The target is the copper chaperone CopZ from Bacillales.

Target sequence: MEKITLEVKGMSCGHCVKAVESNVGALNGVEMVKVHLTEGLVDIDFNPDMVTLNQIKDTIDDQGYDVEGERVRA

Starting antibody Fv, numbered sequentially along each chain: VH: QVQLVQSGAEVKKPGASVKVSCKGSGYIFTSFKLHWVRQAPGQRLEWIGEIRIDYGATKYNQKFKGRVTLTVDISASTAYMELSSLRSEDTAVYYCARLYKNYPDDIWGQGTLVTVSS VL: DVVMTQSPLSLPVTPGEPASISCRSSQSLVNSNGLTLLNWYLQKPGQSPQLLIYGASNRASGVPDRFSGSGSGTDFTLKISRVEAEDVGVYYCMQNLQAPITFGQGTKVEIK

All structures and binding changes described here are computed predictions rather than measurements.

## Step 1: CDR-H2

What do heavy-chain R52Y and A57L do to the starting design?

Prediction: Computed binding goes far down, and both edits are dropped. Heavy-chain Arg52 forms salt bridges with target Asp58 and Asp61, hydrogen-bonds to Asn54 and lies against Lys57, while heavy-chain Ala57 only grazes target Asn54. The edited antibody cannot be placed reliably on CopZ. Losing a positive charge beside an acidic helix is a plausible cause.

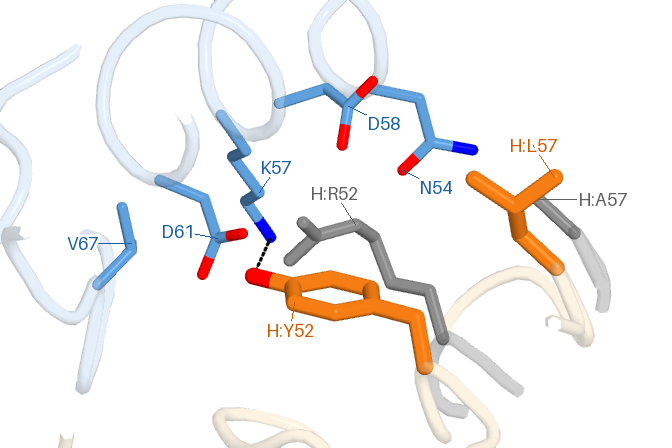
Heavy-chain R52Y and A57L near target Asn54, Asp58 and Asp61, with old side chains gray, new ones orange and target residues blue. In every panel, a dashed line is a polar contact in that particular model; the discussion ignores those that don't recur across predictions.

## Step 2: CDR-H2 and CDR-H3

What if two heavy-chain tyrosines are replaced, through Y55R and Y103P?

Prediction: This variant is predicted to bind much more weakly, so the starting antibody remains the working design. Heavy-chain Tyr55 rests against target Leu53 and Asn54, and heavy-chain Tyr103 against target Lys9. No dependable model of the new complex emerges, but both aromatic rings are gone, and proline may distort CDR-H3.

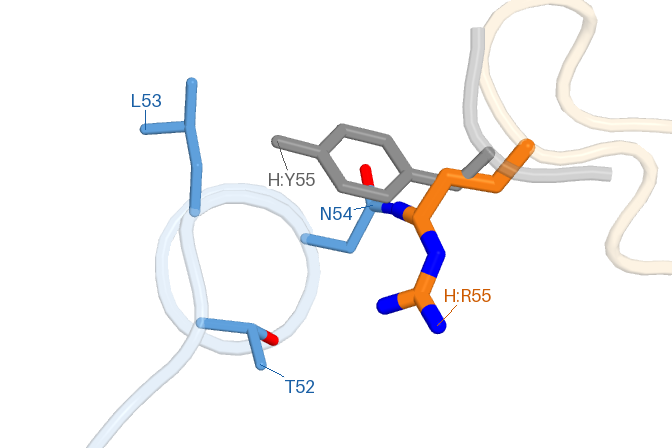
Heavy-chain Y55R beside target Thr52, Leu53 and Asn54.

## Step 3: CDR-L1

How does light-chain S32K fare on its own?

Prediction: Predicted binding is stronger, and the edit enters the working design. The serine brushes target Gln63, whereas the longer lysine also reaches Asn23 and Asp62, all lightly. No salt bridge appears, so the benefit may come from looser attraction to this acidic surface.

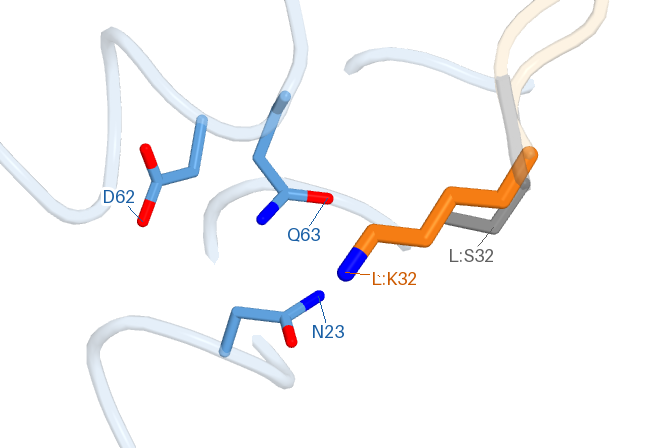
Light-chain S32K with target Asn23, Asp62 and Gln63.

## Step 4: CDR-H2

What comes of pairing heavy-chain R52Y with Y55L?

Prediction: Predicted affinity is much lower, and neither edit is kept. Heavy-chain Tyr52 hydrogen-bonds to target Asp58 but forms neither of arginine's salt bridges, while heavy-chain Leu55 still meets target Leu53 and Asn54. Elsewhere, heavy-chain Lys59 gains a salt bridge to target Asp58, and heavy-chain Ser31 loses its packing against target Glu68. The new bridge apparently cannot offset the losses.

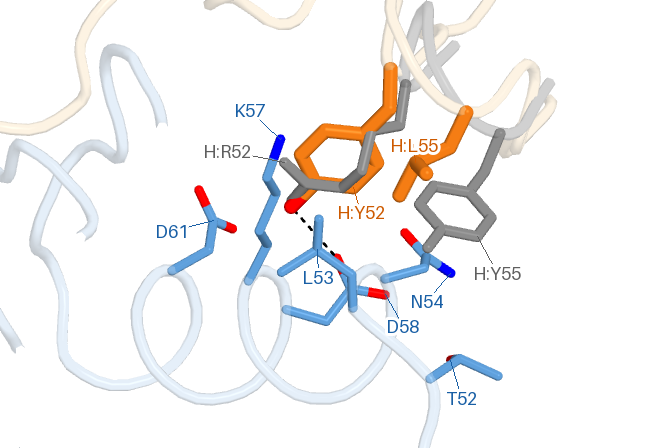
Heavy-chain R52Y and Y55L among target Leu53, Asn54, Asp58 and Asp61.

## Step 5: CDR-H3

Does exchanging one positive side chain for another, with heavy-chain K101R, matter?

Prediction: The edit is computed to be strongly unfavorable and is set aside. Like lysine, arginine contacts target Gly64 and hydrogen-bonds through its backbone to Asp66. It adds a salt bridge to Asp61 and a hydrogen bond to that residue's backbone. However, heavy-chain Arg52 loses its bond to target Asn54, and heavy-chain Tyr55 its packing against target Leu53. These shifts do not clearly explain so large a drop.

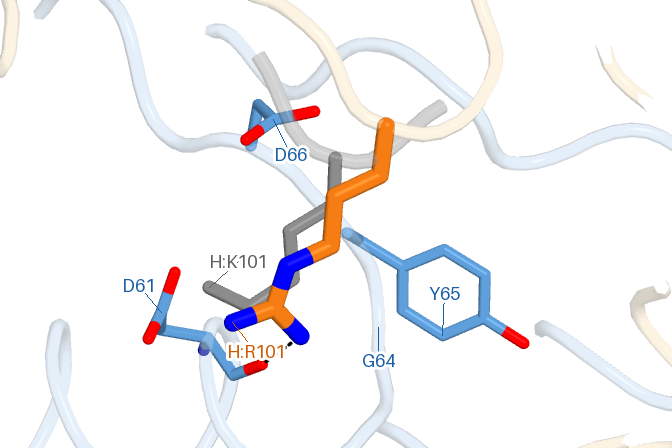
Heavy-chain K101R near target Asp61, Gly64 and Asp66.

## Step 6: CDR-H2 and CDR-L1

What happens when heavy-chain R52Y accompanies light-chain L37F?

Prediction: Computed binding goes down, leaving the working design as it is. Heavy-chain Tyr52 offers target Asp58 and Asp61 hydrogen bonds in place of salt bridges, probably a poorer match for two negative charges. Light-chain Phe37 sits more firmly against target Gly64 than leucine does, but light-chain Leu35 loses its packing there.

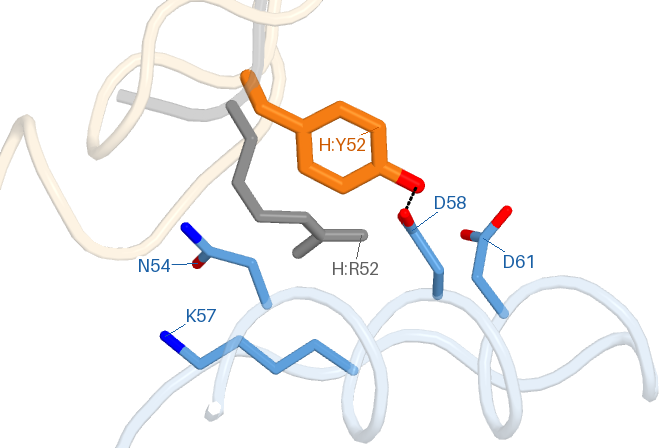
Heavy-chain R52Y facing target Asn54, Lys57, Asp58 and Asp61.

## Step 7: CDR-H1 and CDR-L3

How do heavy-chain F32I and light-chain A99L affect the design?

Prediction: Predicted affinity is higher, and both edits are carried forward. Heavy-chain Ile32 lies against target Glu68 as phenylalanine does, and light-chain position 99 has no lasting target contact either way. Heavy-chain Tyr100 gains packing against target Glu68, and heavy-chain Lys101 trades packing against target Asp66 for a salt bridge. The benefit may therefore arise indirectly through CDR-H3, though neither edit can be credited alone.

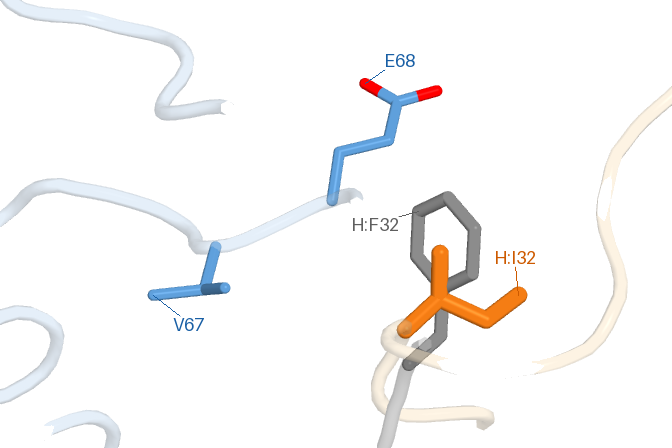
Heavy-chain F32I next to target Val67 and Glu68.

## Step 8: CDR-H3

What follows from the neighboring heavy-chain edits Y100H and K101N?

Prediction: Predicted binding is weaker, so the pair is discarded. Heavy-chain His100 keeps tyrosine's contacts with target Asp66 and Glu68 but not with Lys9. Heavy-chain Asn101 replaces the salt bridge to target Asp66 with a hydrogen bond and packing. The smaller ring, the missing charge or both could be responsible.

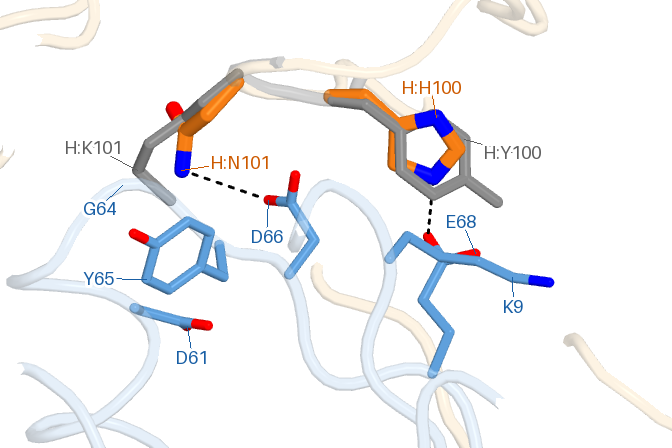
Heavy-chain Y100H and K101N with target Lys9, Gly64, Asp66 and Glu68.

## Step 9: CDR-H1 and CDR-H3

And if heavy-chain Y100H comes with heavy-chain I32Y?

Prediction: The combination is computed to be unfavorable and is not adopted. Heavy-chain Tyr32 leans on target Glu68, as isoleucine does. Heavy-chain His100 again gives up the contact with target Lys9, suggesting that tyrosine's reach across these strand residues is useful.

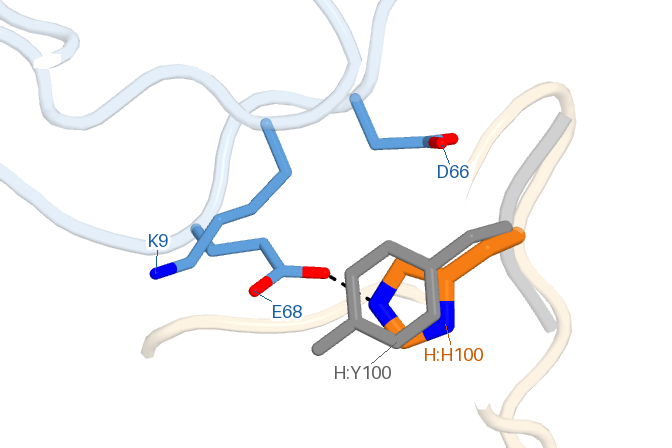
Heavy-chain Y100H beside target Lys9, Asp66 and Glu68.

## Step 10: CDR-H1 and CDR-H2

What do the larger side chains of heavy-chain S31K and Y55W bring?

Prediction: Computed binding is about the same, and the working design stands. Heavy-chain Ser31 only skims the target, whereas Lys31 settles against target Gly69. Heavy-chain Trp55 retains contact with target Leu53 and Asn54 and adds Thr52. Covering more surface here seems to bring no net benefit.

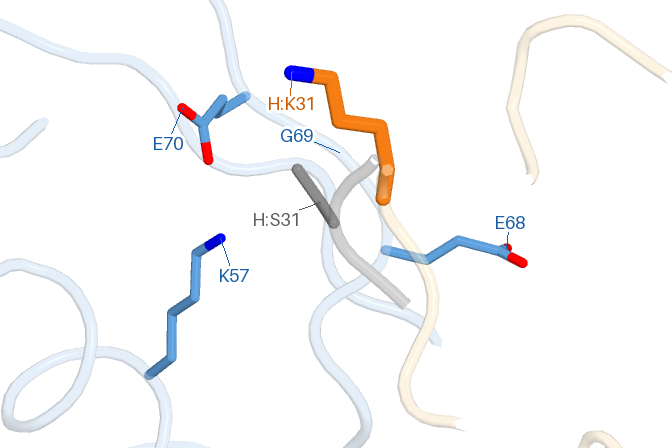
Heavy-chain S31K near target Lys57, Glu68, Gly69 and Glu70.

## Step 11: CDR-H3 and CDR-L1

How does the design respond to heavy-chain Y103T with light-chain N33D?

Prediction: It is predicted to bind far more weakly, and both edits are dropped. Light-chain Asn33 hydrogen-bonds to the backbone and side chain of target Gln63. Aspartate loses both bonds, plausibly because it lacks the amide's hydrogen donor. Heavy-chain Thr103 still touches target Lys9. A new salt bridge from heavy-chain Asp105 to target Lys9 and a hydrogen bond from heavy-chain Ser31 to target Lys57 do not appear to compensate.

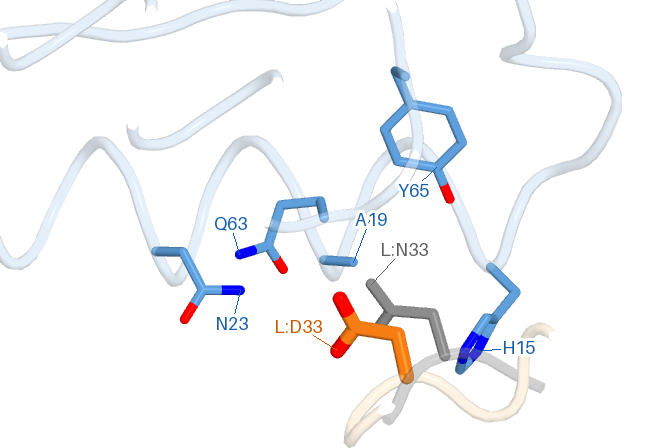
Light-chain N33D with target His15, Ala19 and Gln63.

## Step 12: CDR-H1

What is the effect of adjacent opposite charges, from heavy-chain S31K and I32D?

Prediction: Predicted affinity is essentially unchanged, and neither edit is retained. Heavy-chain Lys31 turns serine's faint contact with target Glu68 into a salt bridge, and heavy-chain Lys59 gains one with target Asp58. Heavy-chain Asp32 keeps isoleucine's contact with target Glu68 but puts a negative charge near Asp61. Attraction and repulsion may roughly cancel.

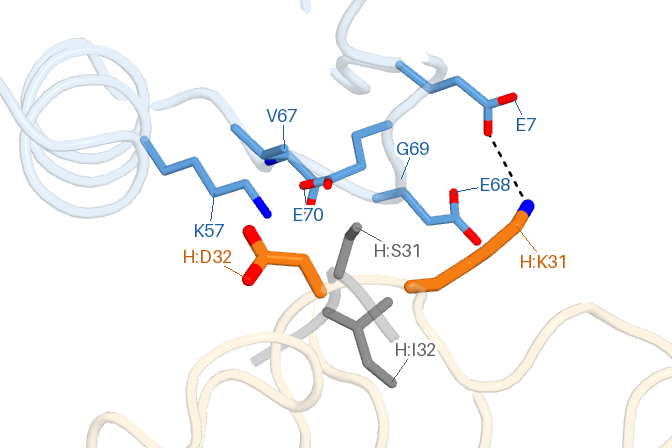
Heavy-chain S31K and I32D alongside target Val67, Glu68 and Gly69.

## Step 13: CDR-H2 and CDR-H3

What if an arginine changes loops, through heavy-chain R52M and L99R?

Prediction: Computed binding goes down, and the edits are left out. Heavy-chain Met52 maintains none of arginine's contacts with the target helix. Heavy-chain Leu99 grazes target Asp66, but its replacement finds no consistent partner. Although heavy-chain Lys101 gains a salt bridge to target Asp61, the placement of positive charge seems to matter as well as its total.

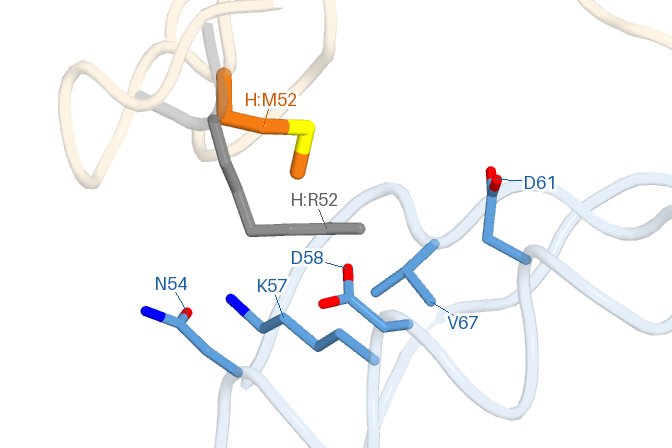
Heavy-chain R52M opposite target Asn54, Lys57, Asp58 and Asp61.

## Step 14: CDR-L1

What does light-chain N31H do by itself?

Prediction: Predicted binding is weaker, so asparagine stays. It hydrogen-bonds to the backbone of target Gln63, whereas histidine bonds to the backbone of Asp62 and presses against Gln63 and Gly64. Light-chain Asn33 then loses its bond to the target Gln63 side chain, and light-chain Leu35 its packing against target Gly64. The bulkier ring probably unsettles its neighbors.

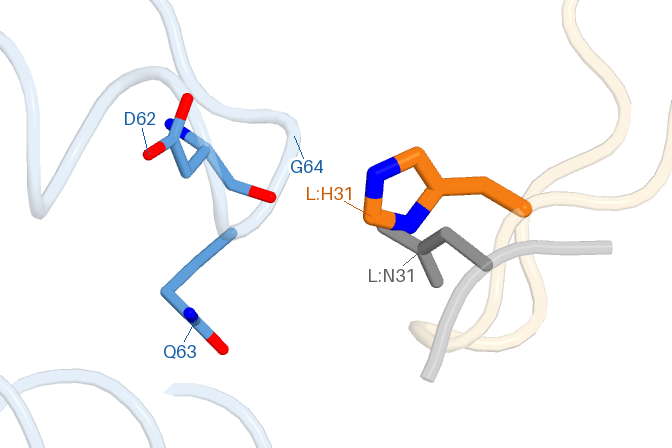
Light-chain N31H next to target Asp62, Gln63 and Gly64.

## Step 15: CDR-H3 and CDR-L3

What comes of combining heavy-chain K101R with light-chain L97V?

Prediction: The variant is predicted to bind more tightly and becomes the working design. Heavy-chain Arg101 keeps lysine's contacts with target Gly64 and Asp66, while its broad guanidinium group allows an added salt bridge to Asp61 and hydrogen bonds to the Asp61 and Tyr65 backbones. Light-chain position 97 makes no persistent target contact before or after.

Heavy-chain Tyr55 gains a hydrogen bond to target Asp58. Packing is added between heavy-chain Asn102 and target Gly10 and between light-chain Lys32 and target Gln63, but lost between light-chain Leu35 and target Gly64. Since K101R alone is computed to be strongly unfavorable in step 5, its effect seems to depend on L97V, the step 7 edits or both.

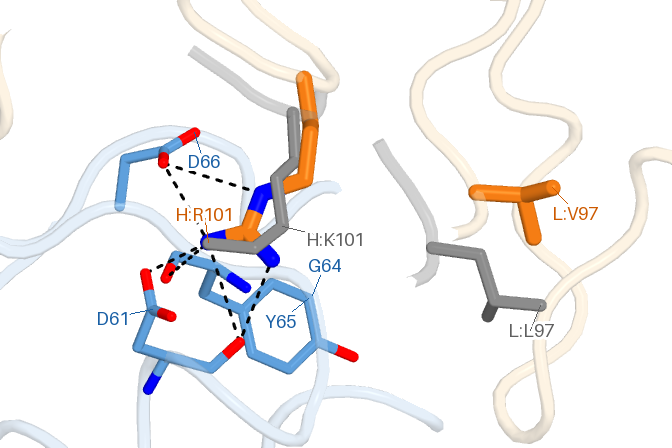
Heavy-chain K101R and light-chain L97V, with target Asp61, Gly64, Tyr65 and Asp66.

## Step 16: CDR-H3 and CDR-L1

How does heavy-chain Y100H fare alongside light-chain N33E?

Prediction: Predicted affinity is lower, and the pair is set aside. Heavy-chain His100 once more lacks tyrosine's contact with target Lys9. Light-chain Glu33 hydrogen-bonds to target His15 and touches Ala19 and Gln63, but forfeits both of asparagine's bonds to Gln63. Either loss could account for the decline.

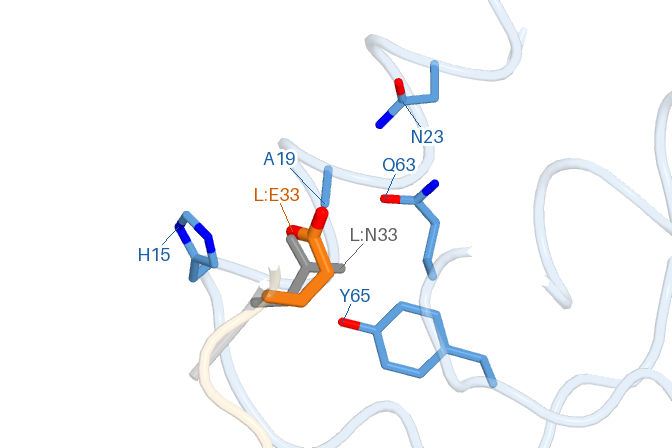
Light-chain N33E near target His15, Ala19 and Gln63.

## Step 17: CDR-H3 and CDR-L1

What happens with the shorter side chains of heavy-chain R101N and light-chain L35V?

Prediction: Computed binding goes down sharply, and neither edit is kept. Heavy-chain Asn101 still contacts target Gly64 and Asp66, but cannot form arginine's salt bridges to Asp61 and Asp66. Light-chain Val35 loses leucine's contact with target Tyr65. Together they probably loosen the hold on this stretch of CopZ.

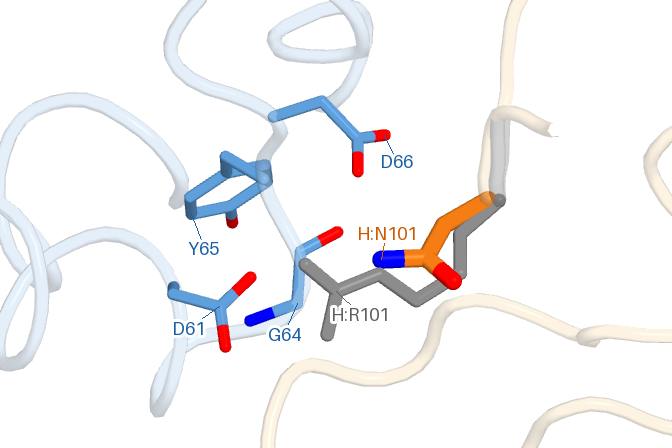
Heavy-chain R101N beside target Asp61, Gly64, Tyr65 and Asp66.

## Step 18: CDR-H1 and CDR-L1

What results from heavy-chain K33N together with light-chain N33K?

Prediction: Predicted binding is much weaker, and the working design is unchanged. The edits remove the heavy-chain lysine that pairs with target Asp61 and the light-chain asparagine that bonds twice to target Gln63. Those losses are a likely cause, but the modelled complex is too uncertain to show what the replacements do.

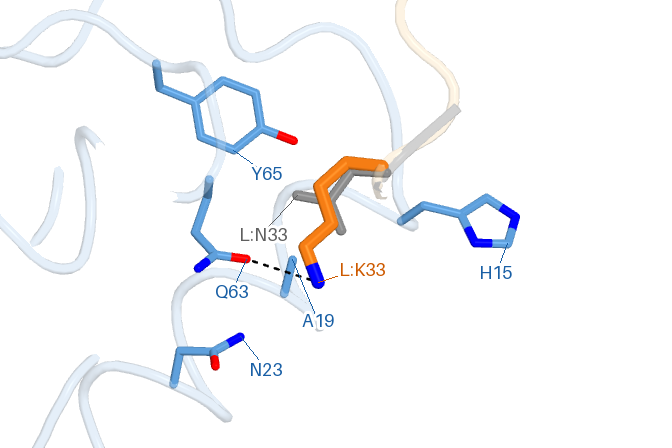
Light-chain N33K with target His15, Ala19, Gln63 and Tyr65.

## What CopZ wants from a binder

The best design overall carries heavy-chain F32I and K101R with light-chain S32K, L97V and A99L. Its interface is modelled with confidence, and its predicted binding is much stronger than the starting antibody's.

Final sequence: VH: QVQLVQSGAEVKKPGASVKVSCKGSGYIFTSIKLHWVRQAPGQRLEWIGEIRIDYGATKYNQKFKGRVTLTVDISASTAYMELSSLRSEDTAVYYCARLYRNYPDDIWGQGTLVTVSS VL: DVVMTQSPLSLPVTPGEPASISCRSSQSLVNKNGLTLLNWYLQKPGQSPQLLIYGASNRASGVPDRFSGSGSGTDFTLKISRVEAEDVGVYYCMQNVQLPITFGQGTKVEIK

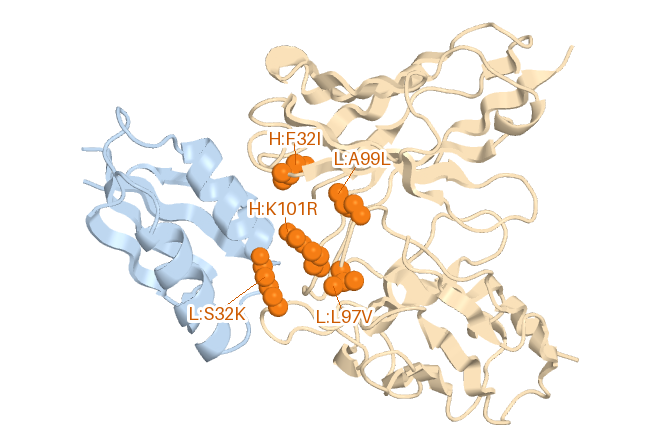
The whole final complex, with CopZ pale blue, the antibody pale orange and side chains that differ from the start as orange spheres.

The predictions favor well-placed positive charges facing the target's acidic residues. On the heavy chain, Lys33 pairs with target Asp61, Arg98 with target Glu68, and Arg101 with target Asp61 and Asp66, although arginine at 101 is favored only in the later sequence context. Keeping heavy-chain Arg52 also looks preferable. Every pair of edits that replaces it lowers predicted affinity, even though its early contacts are not evident in the final model.

Against the target's strands, the predictions favor heavy-chain Tyr100 spanning target Lys9, Asp66 and Glu68. Heavy-chain Ile32 and Tyr103 add packing, and heavy-chain Asn102 hydrogen-bonds to target Gly10 and Ser12. On the light chain, they favor the small amides Asn31 and Asn33 bonding to target Gln63, with Lys32 between them and Leu35 long enough to reach target Tyr65.

The predictions argue against histidine at light-chain 31. With less certainty, because these edits come in pairs, they also disfavor a charge at light-chain 33, histidine at heavy-chain 100 and asparagine at heavy-chain 101. The combinations that add bulk or charge at heavy-chain 31 and 55 bring no computed gain, so extra contacts alone are a poor guide against this target.